User: A lone asparagine sits among the arginines, glutamates and hydrophobic residues of a mostly helical site. The target is a putative PIN family toxin component of a toxin-antitoxin system from unclassified Elusimicrobiota, and the binder is a nanobody.

Target: MVRVVLDTNVFISMLLKSRNCLKIRETFLNNLFEVIISPNLMREFLLTVRKEKFKDIFSRREIENLIELINTDMALIIPEEKISICRDSADNIILECAAAGKADFIVTGDNDLLALKSFRKIRIITPINFLKIL

Starting binder: QVQLQESGGGLVQPGGSLRLSCAASGSIADVDMLGWYRQPPGKQREWVATIFSSGSTSYADSVKGRFAISRDNAKNTVYLQMNDLKPEDTAVYYCNALSVKSFSWGQGTQVTVSS

The predicted pose of the binder on its target:
Amino acid sequence: MVRVVLDTNVFISMLLKSRNCLKIRETFLNNLFEVIISPNLMREFLLTVRKEKFKDIFSRREIENLIELINTDMALIIPEEKISICRDSADNIILECAAAGKADFIVTGDNDLLALKSFRKIRIITPINFLKIL
Amino acid sequence: QVQLQESGGGLVQPGGSLRLSCAASGSIADVDMLGWYRQPPGKQREWVATIFSSGSTSYADSVKGRFAISRDNAKNTVYLQMNDLKPEDTAVYYCNALSVKSFSWGQGTQVTVSS
Repeated sequence: MVRVVLDTNVFISMLLKSRNCLKIRETFLNNLFEVIISPNLMREFLLTVRKEKFKDIFSRREIENLIELINTDMALIIPEEKISICRDSADNIILECAAAGKADFIVTGDNDLLALKSFRKIRIITPINFLKIL
Repeated sequence: QVQLQESGGGLVQPGGSLRLSCAASGSIADVDMLGWYRQPPGKQREWVATIFSSGSTSYADSVKGRFAISRDNAKNTVYLQMNDLKPEDTAVYYCNALSVKSFSWGQGTQVTVSS
């Protein structure tokens, strides 16, 4: 089973049913890859979906449904190693989760992460390129 | 920052029941979600149940119909009622509180289901 960390924006785009991320969502629901998540990534997700720009997009019930999906269908990993190679702490949280969870891929649109190309044999790719390997 | 302390674990026979409690050091009324996780021997921590601030609940498939999560905001306590316990339910059980402001785990309470 391919093990994947999704950055927060990819995860939200999957929920907003964007064209590229809708296929990722369908593939996930068909159990073709496993999503790894950490408590810090879940907290970052909560911070993001509660910003004013999403206030009218995500109802309280929709956020609860997303948390149920995370808890039911995703693998919880609790990282113990601190990683600080990126300027943005959110990017380091992604690397921590991926390393602790032994991820095969990090799927992101973030140029700072993509510039790494890989991290400890973990490939860092765009959602579009991830679709090509599904 | 809410500190959490679990209690109520112990040794119980298969088919038995236990009620776990998780006492919080402060108000849980505004915590987005409270939950129980467990760590079986030699395995990673796994999700068991969640209760949201709305009162909605959800459960892992392995415990549906046997476990019930609840909260008492006046006592700042979260409960896990565990019925029809099985040997595979043996684990350290952890209470968890997650909100945009904080993330907290308790210290854990041991549940052992053995004849």

How do they meet?

Reply: All structures and binding effects here come from computer prediction, not from experiments. Numbering runs sequentially along each chain, without an antibody scheme. That asparagine, target N71, hydrogen-bonds to binder T50. CDR1 reaches the target's M42, R50 and I67, CDR2 faces its R60 to N71 stretch, and CDR3 covers P39 to L47. The framework touches target T72, L76 and I78.

User: Does F52L/S56R in the binder's CDR2 weaken the interaction?

Reply: No, the predicted interaction is essentially unaffected, so the starting design remains the current lead. Leucine keeps phenylalanine's contacts with target E64 and I67. R56 trades serine's hydrogen bond to E64 for salt bridges with target E64 and E68 and a hydrogen bond to N65, while binder V100 loses target L46. Gains and losses may cancel.

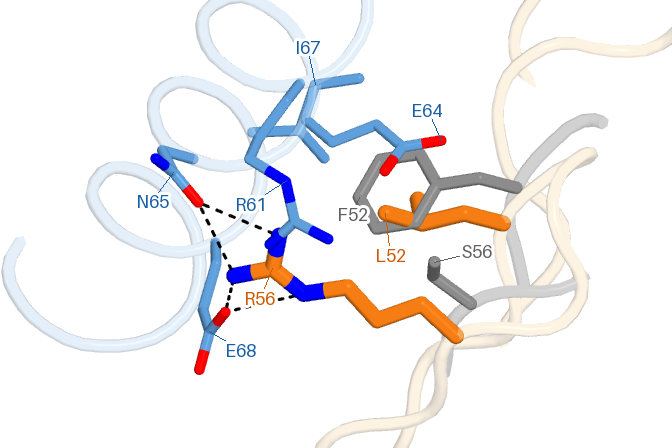
F52L/S56R near target E64, N65, I67 and E68, with old side chains gray, new ones orange and target residues blue. In every panel, a dashed line is a polar contact in that particular model; only those that persist from model to model count as bonds in the text.

User: How does L98I/V100E in CDR3 affect the favourability of binding?

Reply: It goes down in the prediction. Binder L98 lies against target M42, R43 and L46, whereas isoleucine reaches only R43. E100 keeps valine's backbone hydrogen bond to R43 and its contact with L47, but loses L46. Both replacements plausibly fit this hydrophobic patch less well.

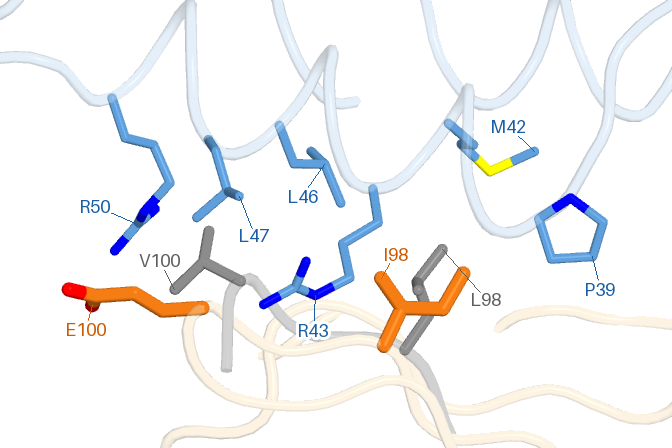
L98I/V100E beside target M42, R43, L46 and L47.

User: Which binds more strongly, S99D or the current lead?

Reply: Neither; they are predicted to be about equivalent, so the lead stays. Serine and aspartate at this CDR3 position both only graze target R43, and the added charge forms no salt bridge. Binder V100 loses target L46 at no apparent cost.

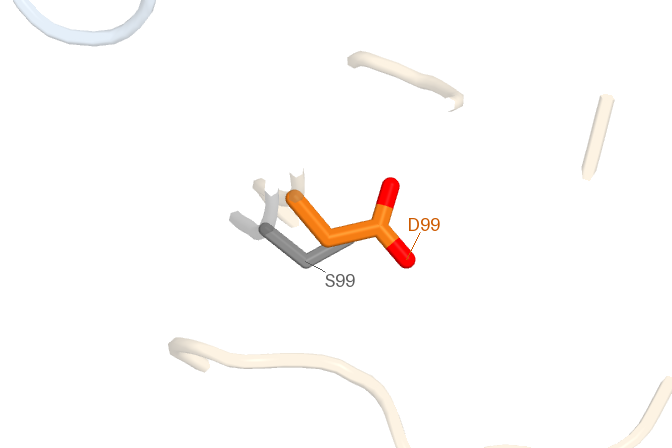
S99D, with no target residue near enough to draw.

User: Is F52L alone expected to increase affinity?

Reply: No, a large decrease is expected. The binder's F52 ring rests on target E64 and I67, and with leucine the complex cannot be placed reliably. Since F52L/S56R holds level, the arginine probably compensates for losing the ring.

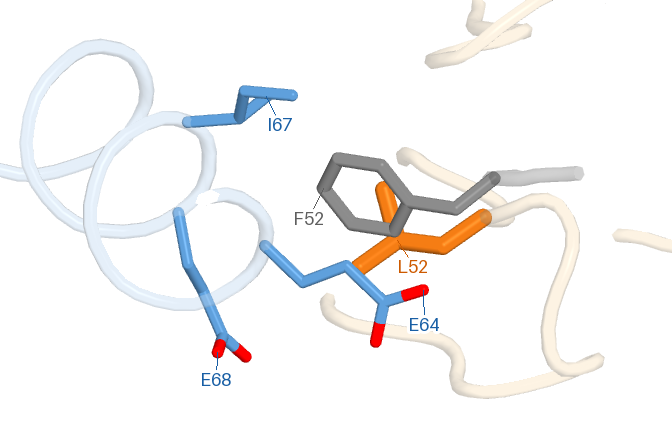
F52L near target E64, I67 and E68.

User: What does F52Y/S54G do to affinity?

Reply: It reduces predicted affinity. Binder Y52 stays against target E64 and hydrogen-bonds to its backbone, but loses I67. Glycine removes the hydroxyl through which S54 bonds to E64, and only brushes target R60. Either CDR2 loss could outweigh the new bond.

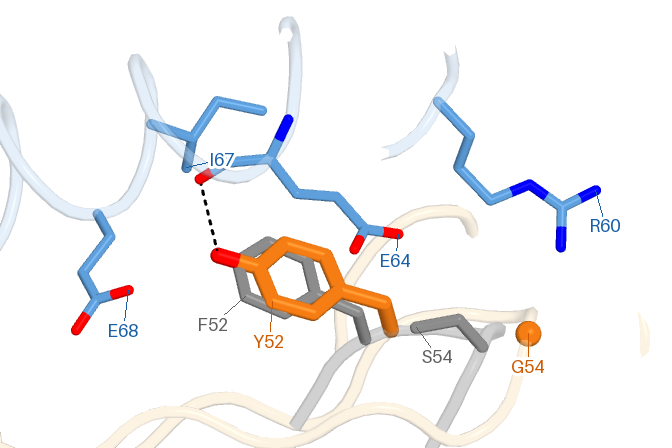
F52Y/S54G with target R60, E64 and I67.

User: Does D32L/S54G weaken the interaction?

Reply: Yes, the modelled interaction weakens. In CDR1, D32 forms a salt bridge with target R50; leucine touches that arginine but cannot pair with its charge. G54 loses the bond to target E64, and binder V100 loses target L46. The replacements' separate costs are unknown.

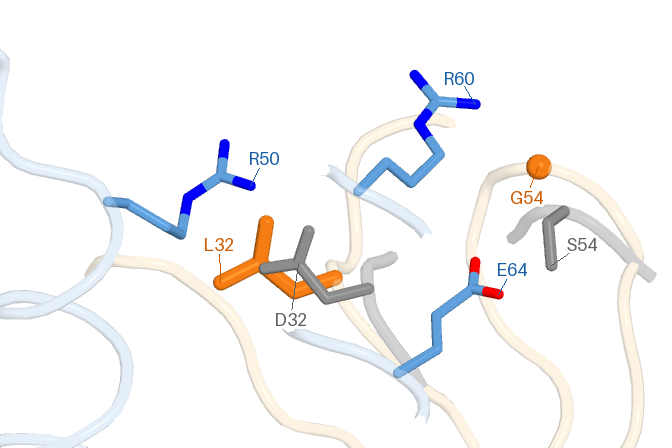
D32L/S54G with target R50, R60 and E64.

User: How is the favourability of binding affected by D32G/S54E?

Reply: It falls steeply in the prediction. No trustworthy arrangement emerges, so there are no new contacts to read. Glycine cannot keep the salt bridge to target R50, and binder E54 would bring a negative charge close to target E64. Both might contribute.

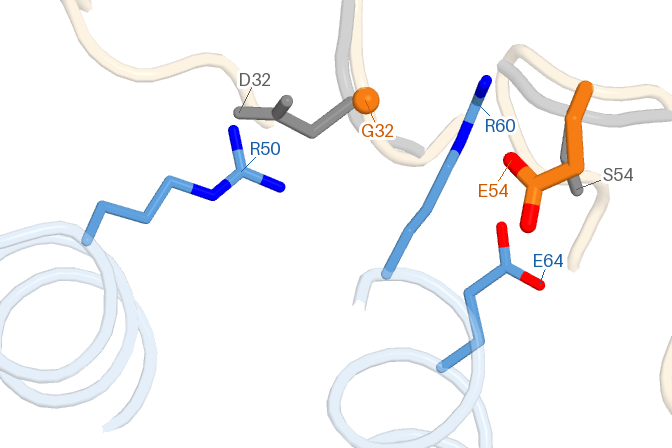
D32G/S54E laid onto the earlier design's pose, near target R50, R60 and E64.

User: Which is stronger, S54N or the current lead?

Reply: The lead is predicted to bind far more strongly, and the variant has no dependable docked position. Asparagine can donate hydrogen bonds too, so binder S54 may suit target E64 through the particular reach of its short hydroxyl side chain.

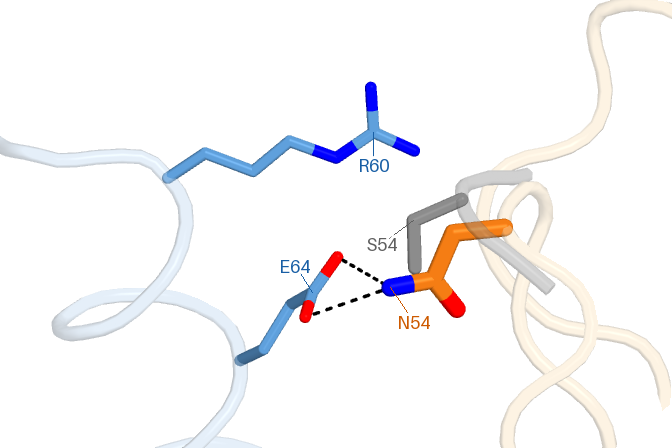
S54N beside target R60 and E64.

User: Is V100P expected to increase affinity?

Reply: No, little change is expected, and it is not carried forward. Proline preserves the backbone hydrogen bond to target R43, presumably through its carbonyl, keeps L46 and L47, and adds R50. Meanwhile, framework W105 loses target I78.

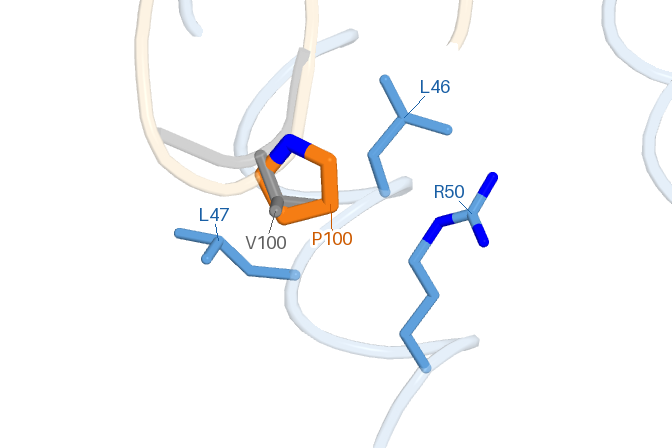
V100P against target L46, L47 and R50.

User: What does M33Y/V100N do to affinity?

Reply: The prediction is a reduction. In CDR1, Y33 keeps methionine's contacts with target M42 and I67 and adds a hydrogen bond to N71. Polar N100, however, loses the backbone bond and only skims target R43, L47 and R50. Binder L98 also loses target M42, and W105 loses I78. A loosened CDR3 is a plausible cause, though neither replacement is isolated.

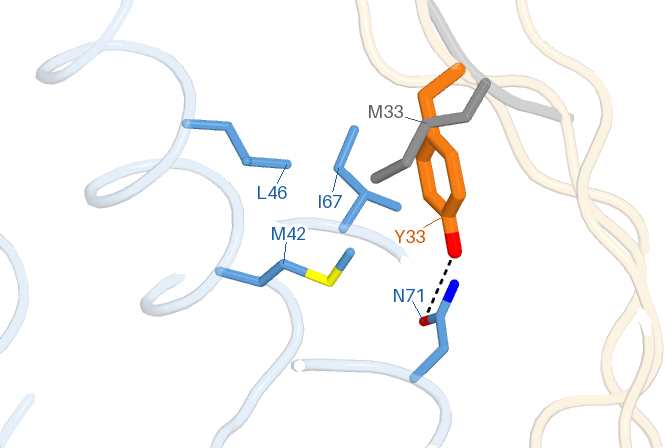
M33Y among target M42, L46, I67 and N71.

User: Does V31P/S99D weaken the interaction?

Reply: No, the predicted interaction tightens, and this design becomes the current lead. Neither valine nor proline at binder position 31 touches the target consistently, and D99 still only grazes target R43, so their contacts do not explain the gain. S99D alone is neutral, which points to the proline or the combination, perhaps through a stiffer CDR1.

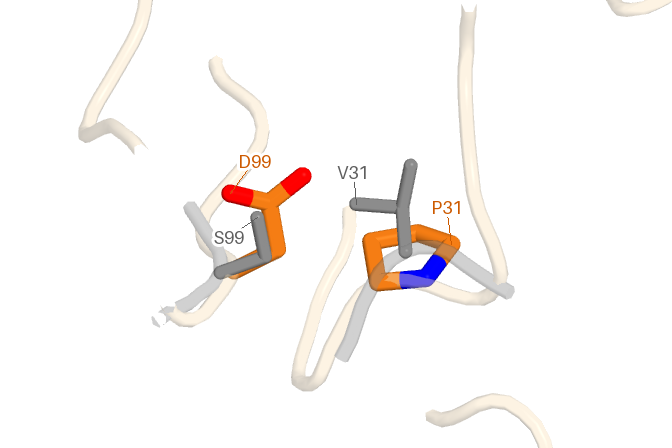
V31P/S99D, with no target residue close enough to show.

User: How does V100I/K101V affect the favourability of binding?

Reply: Computed favourability drops sharply. In the current lead, binder V100 sits against target L47 and R50, with a backbone hydrogen bond to R43. Isoleucine loses that bond and hardly reaches any of them, while V101 retains lysine's backbone bond to R43. Binder L98 loses target M42, although D32 gains packing against R50. The bulkier I100 may unseat the loop, but losing the lysine could matter too.

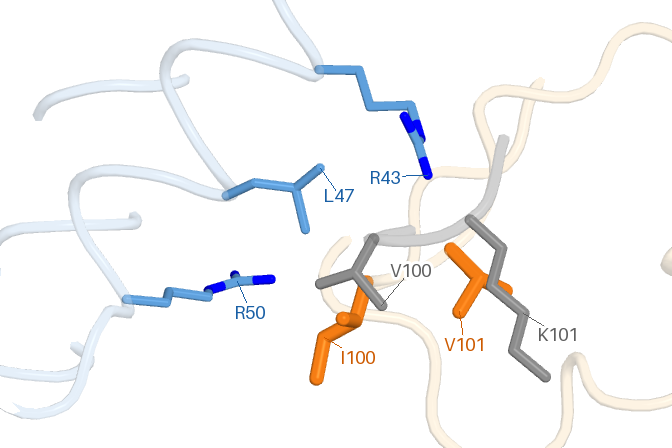
V100I/K101V near target R43, L47 and R50.

User: Which binds more strongly, T50I/S56N or the current lead?

Reply: The lead, by a wide predicted margin. Isoleucine lacks the hydroxyl that links binder T50 to target N71. N56 gains a hydrogen bond to target E64, which S56 only brushes in this lead. The lost N71 bond seems the likelier cause, though these CDR2 replacements come together.

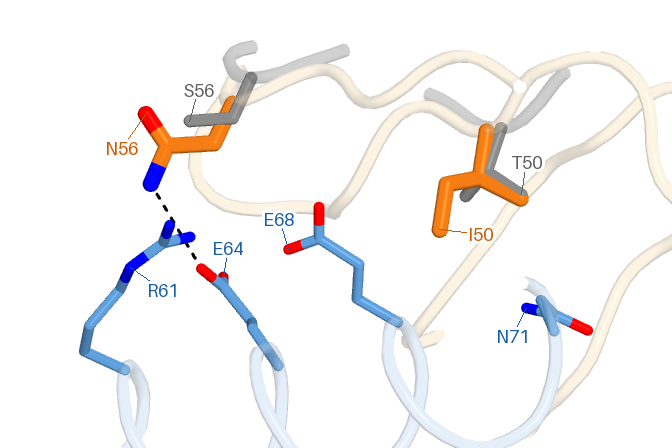
T50I/S56N with target E64, E68 and N71.

User: Is V100P expected to increase affinity on this lead?

Reply: No, here a decrease is expected. Proline keeps valine's contacts with target R43, L47 and R50, but framework Y37 loses a hydrogen bond to target N71. A replacement that is neutral in one design can cost something in another, possibly by shifting the whole binder.

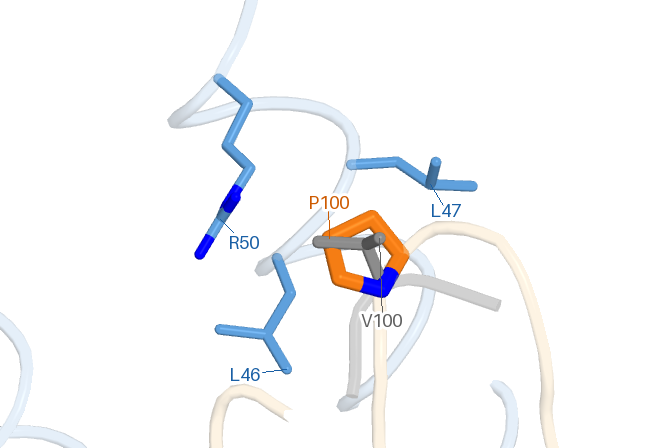
V100P next to target L46, L47 and R50.

User: What does M33Q do to affinity?

Reply: It raises predicted affinity, and this design becomes the current lead. Binder Q33 gives up methionine's contact with target M42, keeps I67 and hydrogen-bonds to N71. Glutamine has similar length and flexibility, with an amide tip that probably suits this boundary between nonpolar and polar surface.

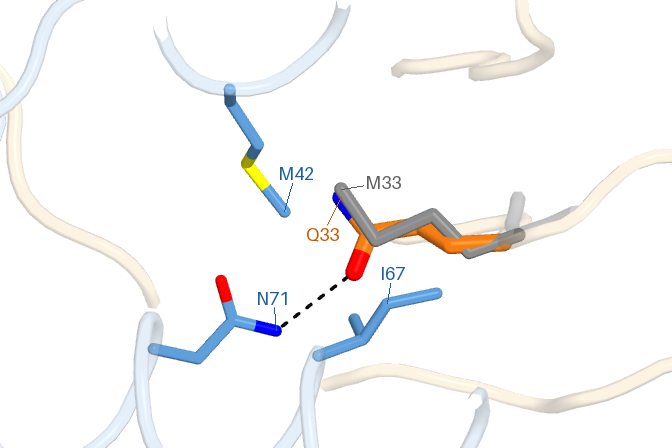
M33Q with target M42, I67 and N71.

User: Which design is best overall?

Reply: The one carrying V31P/M33Q/S99D, which has a confidently modelled interface and is predicted to bind far better than the start.

Final binder: QVQLQESGGGLVQPGGSLRLSCAASGSIADPDQLGWYRQPPGKQREWVATIFSSGSTSYADSVKGRFAISRDNAKNTVYLQMNDLKPEDTAVYYCNALDVKSFSWGQGTQVTVSS

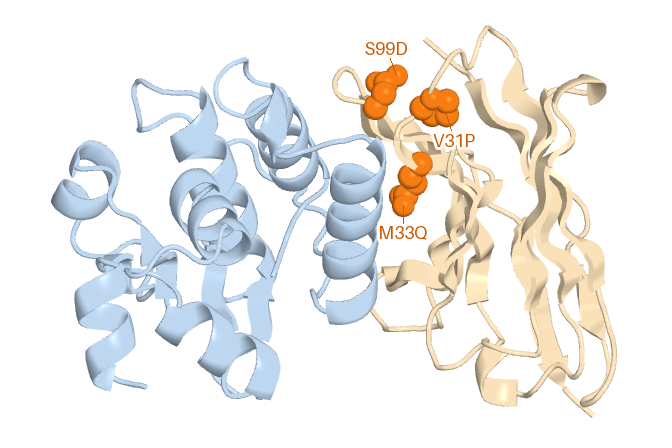
The whole final complex, with the target pale blue, the binder pale orange and the changed side chains as orange spheres.

User: What does this target want from a binder?

Reply: The predictions favor hydrogen-bonding partners around target N71, supplied by binder Q33, Y37 and T50. Target R50 and R60 pair with binder D32 and D30, while target E64 and I67 suit the small hydroxyl of S54 and the ring of F52.

In CDR3, they favor leucine at 98 and compact valine at 100 over the patch around target M42, L46 and L47, with the backbone at 100 and 101 bonded to target R43. Framework W47 and R45 cover target T72 and I78, and P31 with D99 appears to help indirectly.

They disfavor leucine at binder 52 without R56, and asparagine at 54. Paired replacements also argue, less directly, against removing D32 or T50, glycine or glutamate at 54, and polar or bulkier residues at 100. A new hydrogen bond appears most useful when the surrounding interface stays seated.